Minibinder design against a Frankiaceae DUF222 domain-containing protein

Target sequence (possibly one domain of the protein): MHTNSRPDVETVETLLCKARRHGAGAPELARHRPDLVDLLNPPDGTSPKARALLAERIIRAAIDRLDPPADQAMRTLFGLTADTRRKSVAYRRDEAAYLMSITPGAFRRPHREGSMILDIAFEIVTADCPQR

Starting minibinder, 94 residues: SIEEKAKRVLEEILRAFPNLSDKNLAKAIHFAKVAKKEQGDLESAIEFAVEQFVKNFGMSEEDARRLAEELLKLSMKELSALRKALDEYVKSLQ

Predicted complex (target, then binder):
């Protein structure tokens, strides 16, 4: 009976992409992305609120491992700063682009925004494991 | 099958590029898929991928070109299978 395996990187990446819409704060995750909460912290009898808080913490820890300015840009994109909480995804993208010193159009390209989200997903999946 | 090919290609890439991290290989596959979608021909896709590999991985242009040619020989379906094989490999190390 094996109830936990690490999620694959692509699944985490996909759900992180969807989480941009409302942000990755615990209230937003609990309300809009219970699928991401369940992926990162499988149901174990604890409250949905507690599990969403842990999921936010996991995402923050992964973002904190990115090099500047990507760490600040990703906190901003996911609404994890006081200034970006409850702001639209368009507002958060504009601010993240500014932090990266690029235009909002350049930031939204998949080889930039998507690459940073892939980095976060990889950090989540590989946390506490040696890397090559 | 496509999955068997993807596993063989993964092994070949890991062997040929021993200094490329698993994360950077995942990003390389991502850049290759973007290149195939957005560039109008193979030559342009290779040049786009080389630019990203040099910028993002610090690869020499020569190594970046070798990797780009290897990835961009693959169809979109094969790149997706390669990414899945890589994800399974990464999970097996956990």
């Amino acid at each position: 009976m094996h109830t936990n395996s690490r999620p694959d990187v692509e699944t985490v990446e996909t759900l992180l992409c969807k989480a941009r819409r409302h942000g990755a704060g615990a209230p937003e995750l609990a309300r809009h992305r219970p699928d991401l909460v369940d992926l990162l912290n499988p149901p174990d009898g604890t409250s949905p609120k507690a599990r969403a808080l842990l999921a936010e913490r996991i995402i923050r820890a992964a973002i904190d491992r990115l090099d500047p300015p990507a760490d600040q840009a990703m906190r901003t994109l996911f609404g994890l700063t006081a200034d970006t909480r409850r702001k639209s995804v368009a507002y958060r993208r504009d601010e993240a682009a500014y932090l990266m010193s690029i235009t909002p159009g350049a930031f939204r390209r998949p080889h930039r925004e998507g690459s940073m989200i892939l980095d976060i997903a990889f950090e989540i999946v590989t946390a506490d494991c040696p890397q090559r | 099958s496509i999955e068997e090919k993807a596993k063989r290609v993964l092994e070949e890439i890991l062997r040929a590029f021993p200094n490329l991290s698993d994360k950077n290989l995942a990003k390389a596959i991502h850049f290759a898929k973007v290149a195939k979608k957005e560039q109008g021909d193979l030559e342009s896709a290779i040049e786009f991928a080389v630019e990203q590999f040099v910028k993002n991985f610090g690869m020499s242009e020569e190594d970046a070109r070798r990797l780009a040619e290897e990835l961009l020989k693959l169809s979109m379906k094969e790149l997706s299978a390669l990414r899945k094989a890589l994800d399974e490999y990464v999970k097996s190390l956990q």

The site is mostly helical. One part runs from the target's Arg109 to Arg132, where nonpolar Leu118 and Phe122 lie among acidic Asp119 and Glu123. The other, near the N-terminus, includes Arg6, Val9 and the acidic Asp8, Glu10 and Glu13. The binder faces the site with helices 2, 3 and 5 and its C-terminal loop.

All structures and binding outcomes here are computed from predicted complexes, not measured. Each variant is compared with the baseline, the best design up to that point.

Variant 1. K91F greatly reduces predicted binding. The binder's Lys91, in helix 5, rests against the target's Asp8. Phenylalanine puts an uncharged ring beside that carboxylate, probably a poorer partner than a flexible, positive chain. The variant cannot be placed reliably on the target, so its contacts are unknown. Lys91 stays.

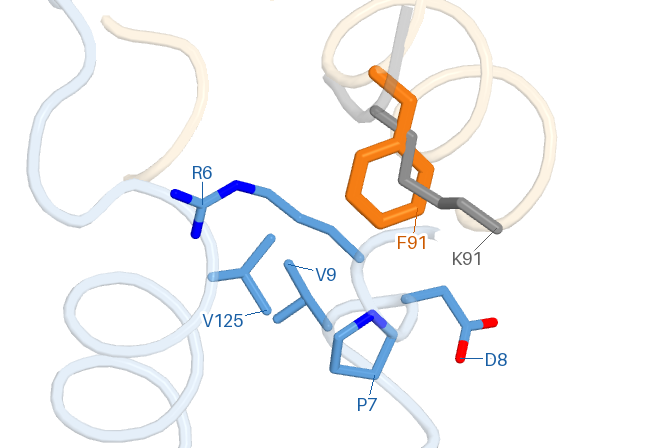
K91F, laid onto the baseline's pose near the target's Arg6, Asp8 and Val9, with the old side chain gray, the new one orange and target residues blue. Dashes in these pictures mark polar contacts in a single prediction; the description keeps to bonds found in a majority of the models.

Variant 2. With Q94N, predicted binding is reduced. Gln94, in the binder's terminal loop, lies against the target's Arg6. Asparagine keeps the amide but is one methylene shorter, so it may lack the reach. The modelled complex is too uncertain to confirm this, and Gln94 is retained.

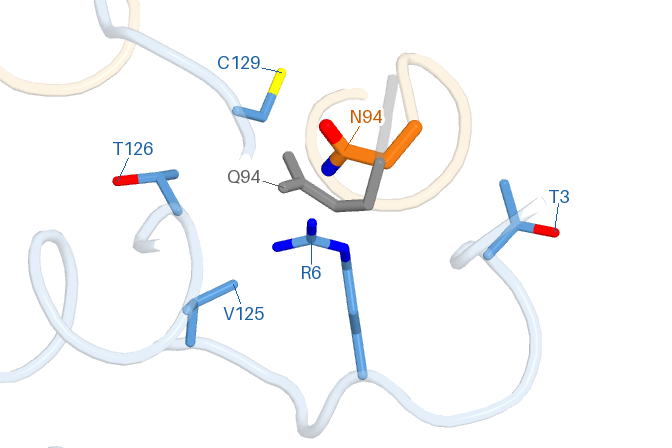
Q94N with the target's Arg6, Thr126 and Cys129.

Variant 3. K27R leaves predicted binding much reduced. From helix 2, the binder's Lys27 hydrogen-bonds to the target's Ser115, packs against Leu118 and Asp119, and forms a salt bridge with Asp119. Arginine keeps the charge, yet no dependable binding geometry emerges. Its longer, broader head may not fit the space, and the baseline keeps lysine.

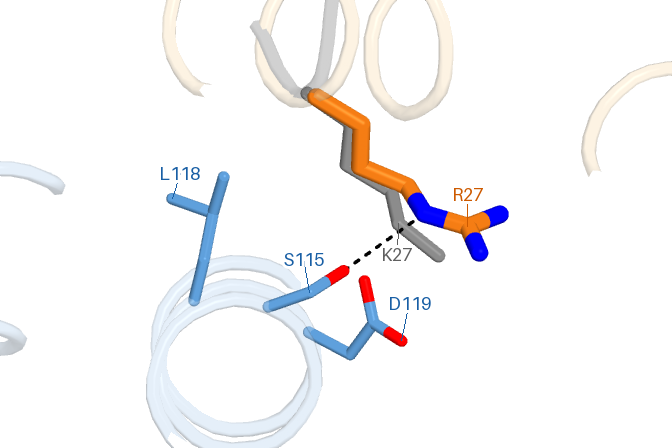
K27R with the target's Ser115, Leu118 and Asp119.

Variant 4. Predicted binding is sharply reduced by F31L. The binder's Phe31, one turn further along helix 2, lies against the target's His111 and Ser115. Leucine is also hydrophobic but lacks the flat face that probably suits the histidine ring. The variant's position on the target is uncertain, and the substitution is dropped.

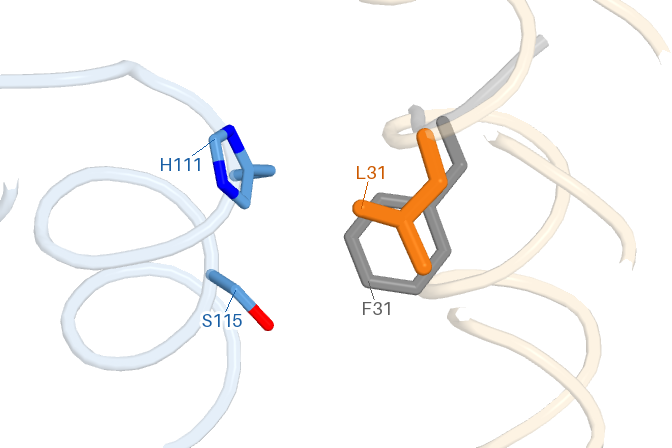
F31L with the target's His111 and Ser115.

Variant 5. A6G improves predicted binding. Binder position 6 is in helix 1 and makes no consistent target contact as either alanine or glycine. Elsewhere, the binder's Asp87 gains contact with the target's Val9 and its Gln94 with Thr126, while its His30 stops packing against the target's Pro110. Removing the methyl group may let the helices settle differently, but the contacts do not establish a cause. Gly6 enters the baseline.

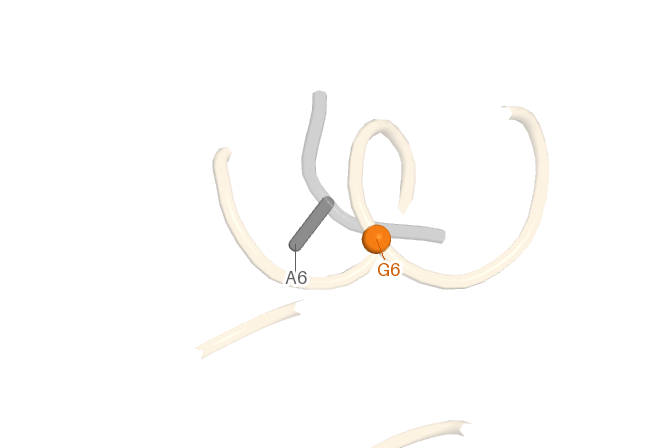
A6G, with no target residue near enough to be drawn.

Variant 6. For K27H, predicted binding is reduced. In this baseline the binder's Lys27 packs against the target's Leu118 and Asp119 and forms a salt bridge with the latter. Histidine hydrogen-bonds to Ser115 and Asp119 and touches Ser115 and Leu118, but the salt bridge disappears, as does the contact between the binder's Phe31 and the target's Ser115. Hydrogen bonds from a mostly neutral ring appear not to replace the ion pair. Lys27 stays.

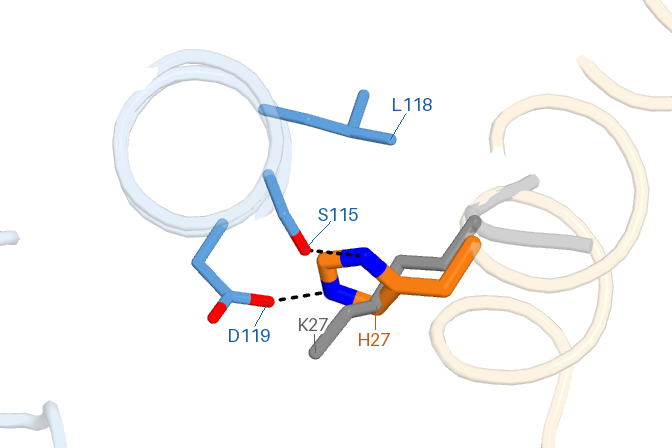
K27H with the target's Ser115, Leu118 and Asp119.

Variant 7. R83V strongly reduces predicted binding. The binder's Arg83 reaches from helix 5 to form a salt bridge with the target's Glu13. Valine is short, uncharged and branched near the backbone, which also suits helices poorly. Any of these could matter, and the prediction offers no reliable arrangement to inspect. The baseline is kept.

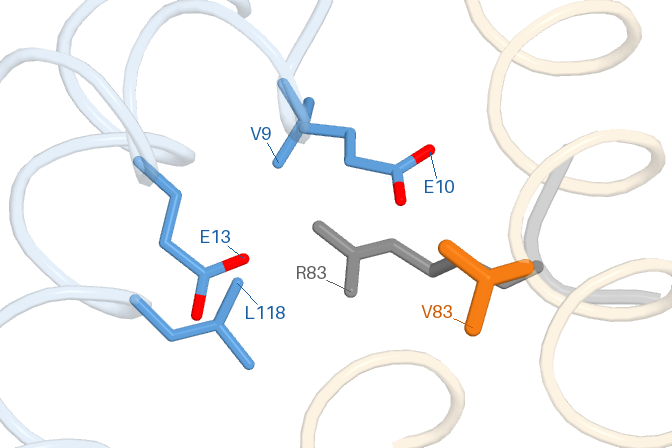
R83V with the target's Val9, Glu10 and Glu13.

Variant 8. With D22L, predicted binding is greatly improved. The binder's Asp22, in helix 2, packs against the target's Phe122, whereas leucine only grazes that ring. Added contact therefore does not explain the gain. A plausible reason is the removal of a carboxylate from beside a nonpolar ring on an already acidic surface. Leu22 joins Gly6 in the baseline.

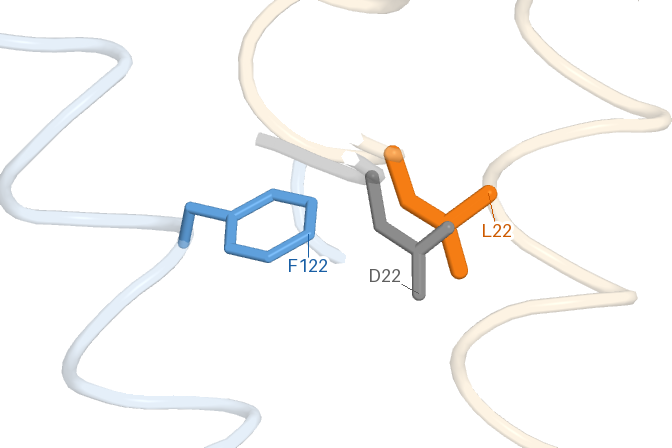
D22L with the target's Phe122.

Variant 9. Predicted binding is much reduced with F31M. Where the binder's Phe31 sits against the target's His111 and Ser115, methionine only brushes them. A new contact between the binder's Lys91 and the target's Asn4 does not compensate. Together with F31L, this suggests that the position needs the shape of a ring as well as hydrophobicity. Phe31 stays.

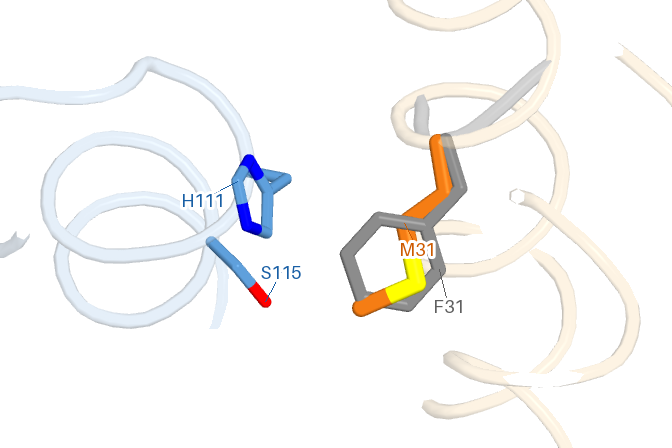
F31M with the target's His111 and Ser115.

Variant 10. R83M leaves predicted binding essentially unchanged. The salt bridge to the target's Glu13 is lost, and methionine packs against the target's Val9 and Glu10 instead. The binder's Lys33 gains a salt bridge with Glu10, and its Gln94 a hydrogen bond to the target's Arg6. The binder's Asp87 moves its hydrogen bond from the backbone of Glu10 to that of Val9, escaping the like charge of Glu10. These changes seem to offset the loss, so a charge at position 83 is not indispensable. With no gain, the baseline keeps Arg83.

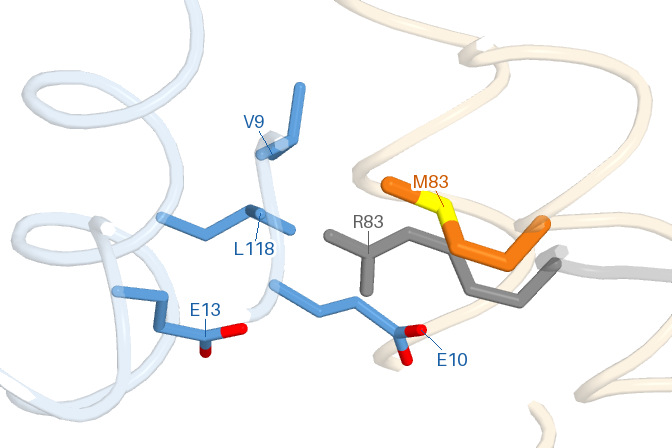
R83M with the target's Val9, Glu10 and Glu13.

Variant 11. V90F brings a large reduction in predicted binding. The binder's Val90, in helix 5, touches the target's Phe122. Phenylalanine keeps that contact and also reaches Val9, Val125 and Thr126. However, the binder's Lys23 loses its packing against the target's Asp119, its Asp87 the hydrogen bond to the Glu10 backbone, and its Gln94 the contact with Thr126. The bulky ring probably pushes its neighbours out of position, and Val90 is retained.

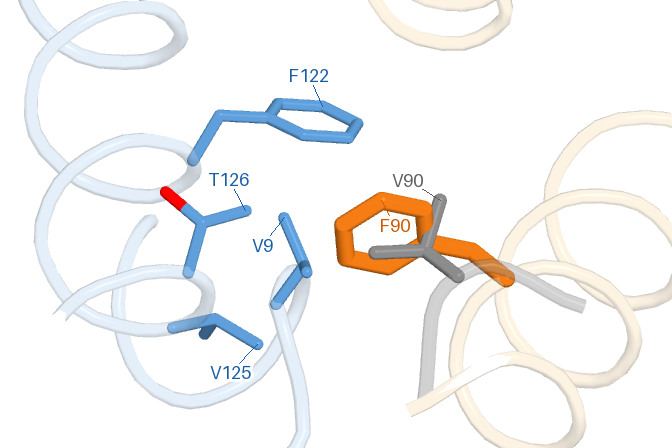
V90F with the target's Val9, Phe122, Val125 and Thr126.

Variant 12. Under H30S, predicted binding is greatly reduced. The binder's His30, in helix 2, hydrogen-bonds to the backbone of the target's Pro110 and packs against Gly114, Ser115 and Leu118. Serine holds no lasting contact, and the binder's Lys27 stops packing against the target's Asp119. A hydroxyl can form hydrogen bonds, but this one is probably too short to span the gap. His30 stays.

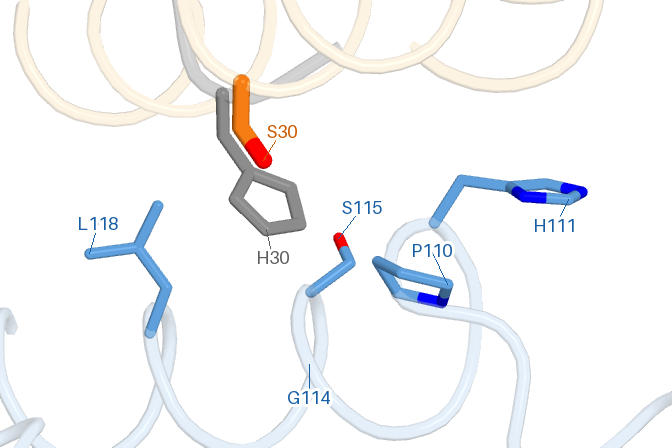
H30S with the target's Pro110, Gly114, Ser115 and Leu118.

Variant 13. F48M reduces predicted binding by a wide margin. The binder's Phe48 extends from helix 3 to the target's His111, the residue that Phe31 also contacts. Methionine hardly reaches it. A flexible chain seems a poor stand-in for a rigid ring against this histidine, and the baseline is kept.

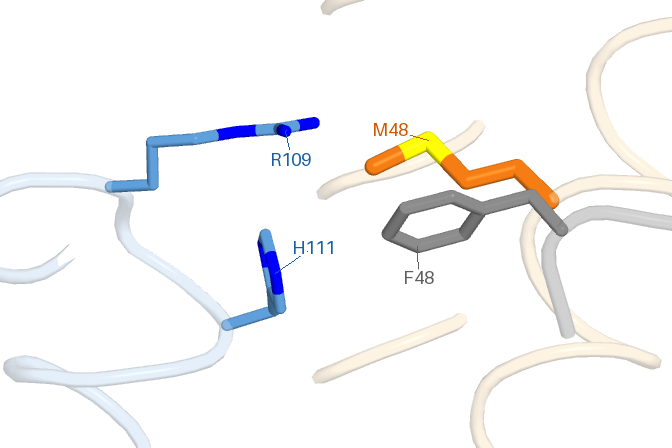
F48M with the target's Arg109 and His111.

Variant 14. Predicted binding is strongly reduced by H30N. Asparagine can mimic some of histidine's hydrogen bonding, but here it loses the bond to the target's Pro110 backbone and makes only glancing contact with the target's Glu13 and Leu118. As with serine, a smaller polar group apparently cannot supply the reach and packing surface of the ring. His30 is retained.

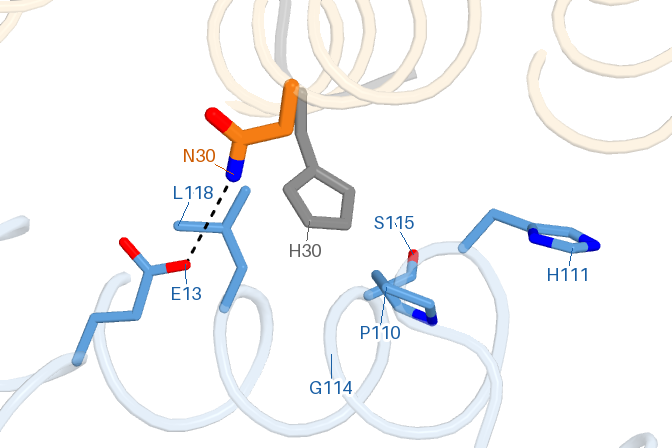
H30N with the target's Glu13, Pro110, Ser115 and Leu118.

Variant 15. With F48S, predicted binding is much reduced. Serine gives up the contact that the binder's Phe48 makes with the target's His111 and finds no steady replacement. Both a long nonpolar and a small polar residue fall short here, which points to the aromatic ring as the useful feature. Phe48 stays.

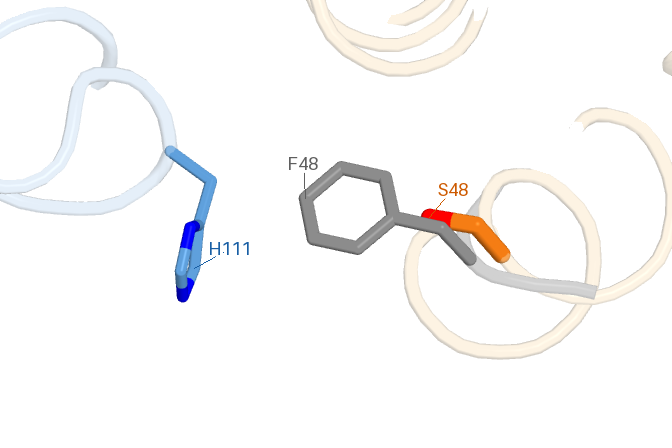
F48S with the target's His111.

Variant 16. K27A sharply reduces predicted binding. Alanine removes both the amine that pairs with the target's Asp119 and the chain that lies against Leu118 and Asp119, and the complex is no longer modelled with confidence. Alongside arginine and histidine, this suggests that lysine's charge and slender shape both matter. The substitution is dropped.

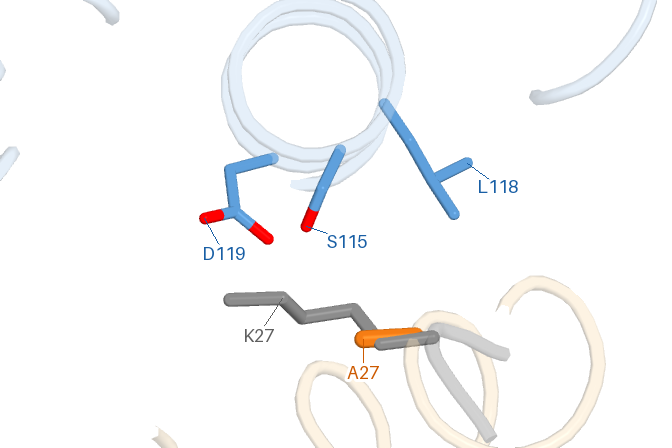
K27A with the target's Ser115, Leu118 and Asp119.

Variant 17. Predicted binding is improved by A26L. In this baseline the binder's Ala26, in helix 2, touches the target's Leu118. Leucine packs instead against the target's Val9 and Phe122, linking the two parts of the site, and the binder's Arg83 gains contact with the target's Glu10. The larger side chain probably fills spare nonpolar space. Leu26 joins Gly6 and Leu22 in the baseline.

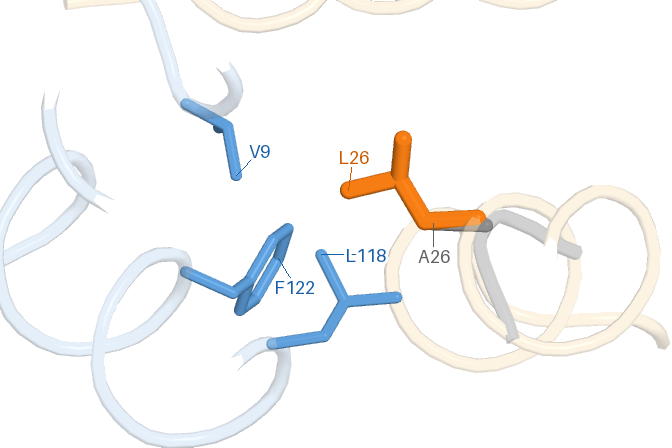
A26L with the target's Val9, Leu118 and Phe122.

Variant 18. R83L reduces predicted binding. Leucine keeps arginine's packing against the target's Glu10 but loses the salt bridge with Glu13. The binder's Leu26, Lys27 and Asp87 gain contacts with the target's Leu118, Ser115 and Asp8 respectively, while its Gln94 loses Thr126. Since methionine is tolerated and valine is not, a long, flexible chain may matter more than charge, although each is tested on a different baseline. Arg83 stays.

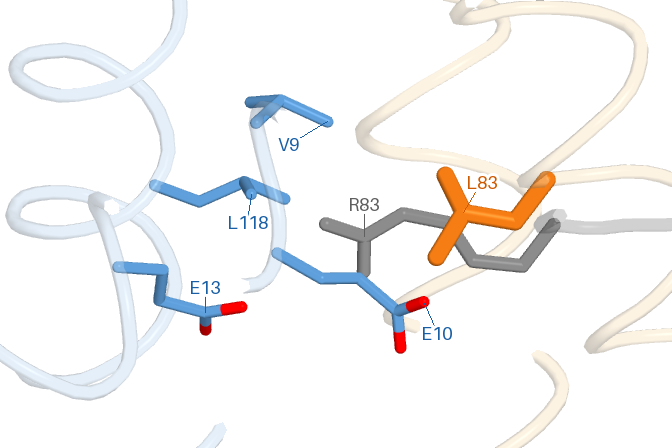
R83L with the target's Val9, Glu10 and Glu13.

The best design carries A6G, D22L and A26L. Its interface is modelled with confidence, and its predicted binding is greatly improved over the starting design.

Final sequence: SIEEKGKRVLEEILRAFPNLSLKNLLKAIHFAKVAKKEQGDLESAIEFAVEQFVKNFGMSEEDARRLAEELLKLSMKELSALRKALDEYVKSLQ

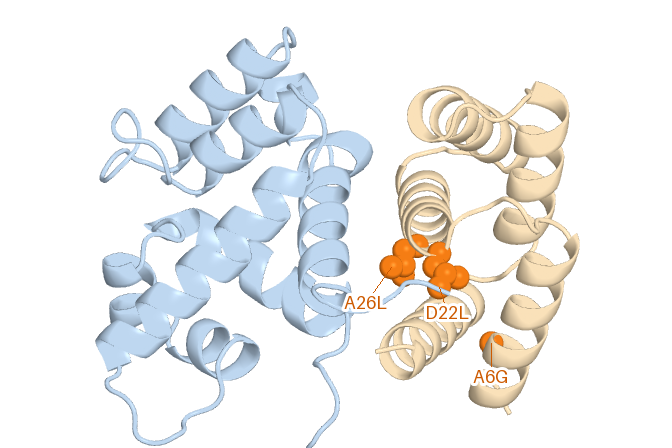
The final complex, with the target pale blue, the binder pale orange and the side chains that differ from the start as orange spheres.

The predictions favor a binder that meets the target's His111 with rings at positions 31 and 48, where phenylalanine outperforms every replacement tried. They favor histidine at binder position 30, to reach the target's Pro110 backbone, and lysine at 27, to pair with the target's Asp119. Around the target's Phe122 they favor aliphatic residues of fitting size: leucine at binder positions 22 and 26, and valine at 90.

Toward the target's N-terminus, long side chains are preferred: arginine or methionine at binder position 83, lysine at 91 and glutamine at 94. Glycine at binder position 6 is also favored, for unclear reasons. The binder's Lys23 and Glu38 form modelled salt bridges with the target's Glu123 and Arg109, but neither position is tested.

The predictions argue against aspartate at binder position 22, phenylalanine at 90 or 91, short or branched aliphatic residues at 83, and smaller side chains at 27, 30, 31 and 48. Even conservative substitutions such as K27R and Q94N are disfavored, and extra contacts are no advantage when they cost the neighbouring residues theirs.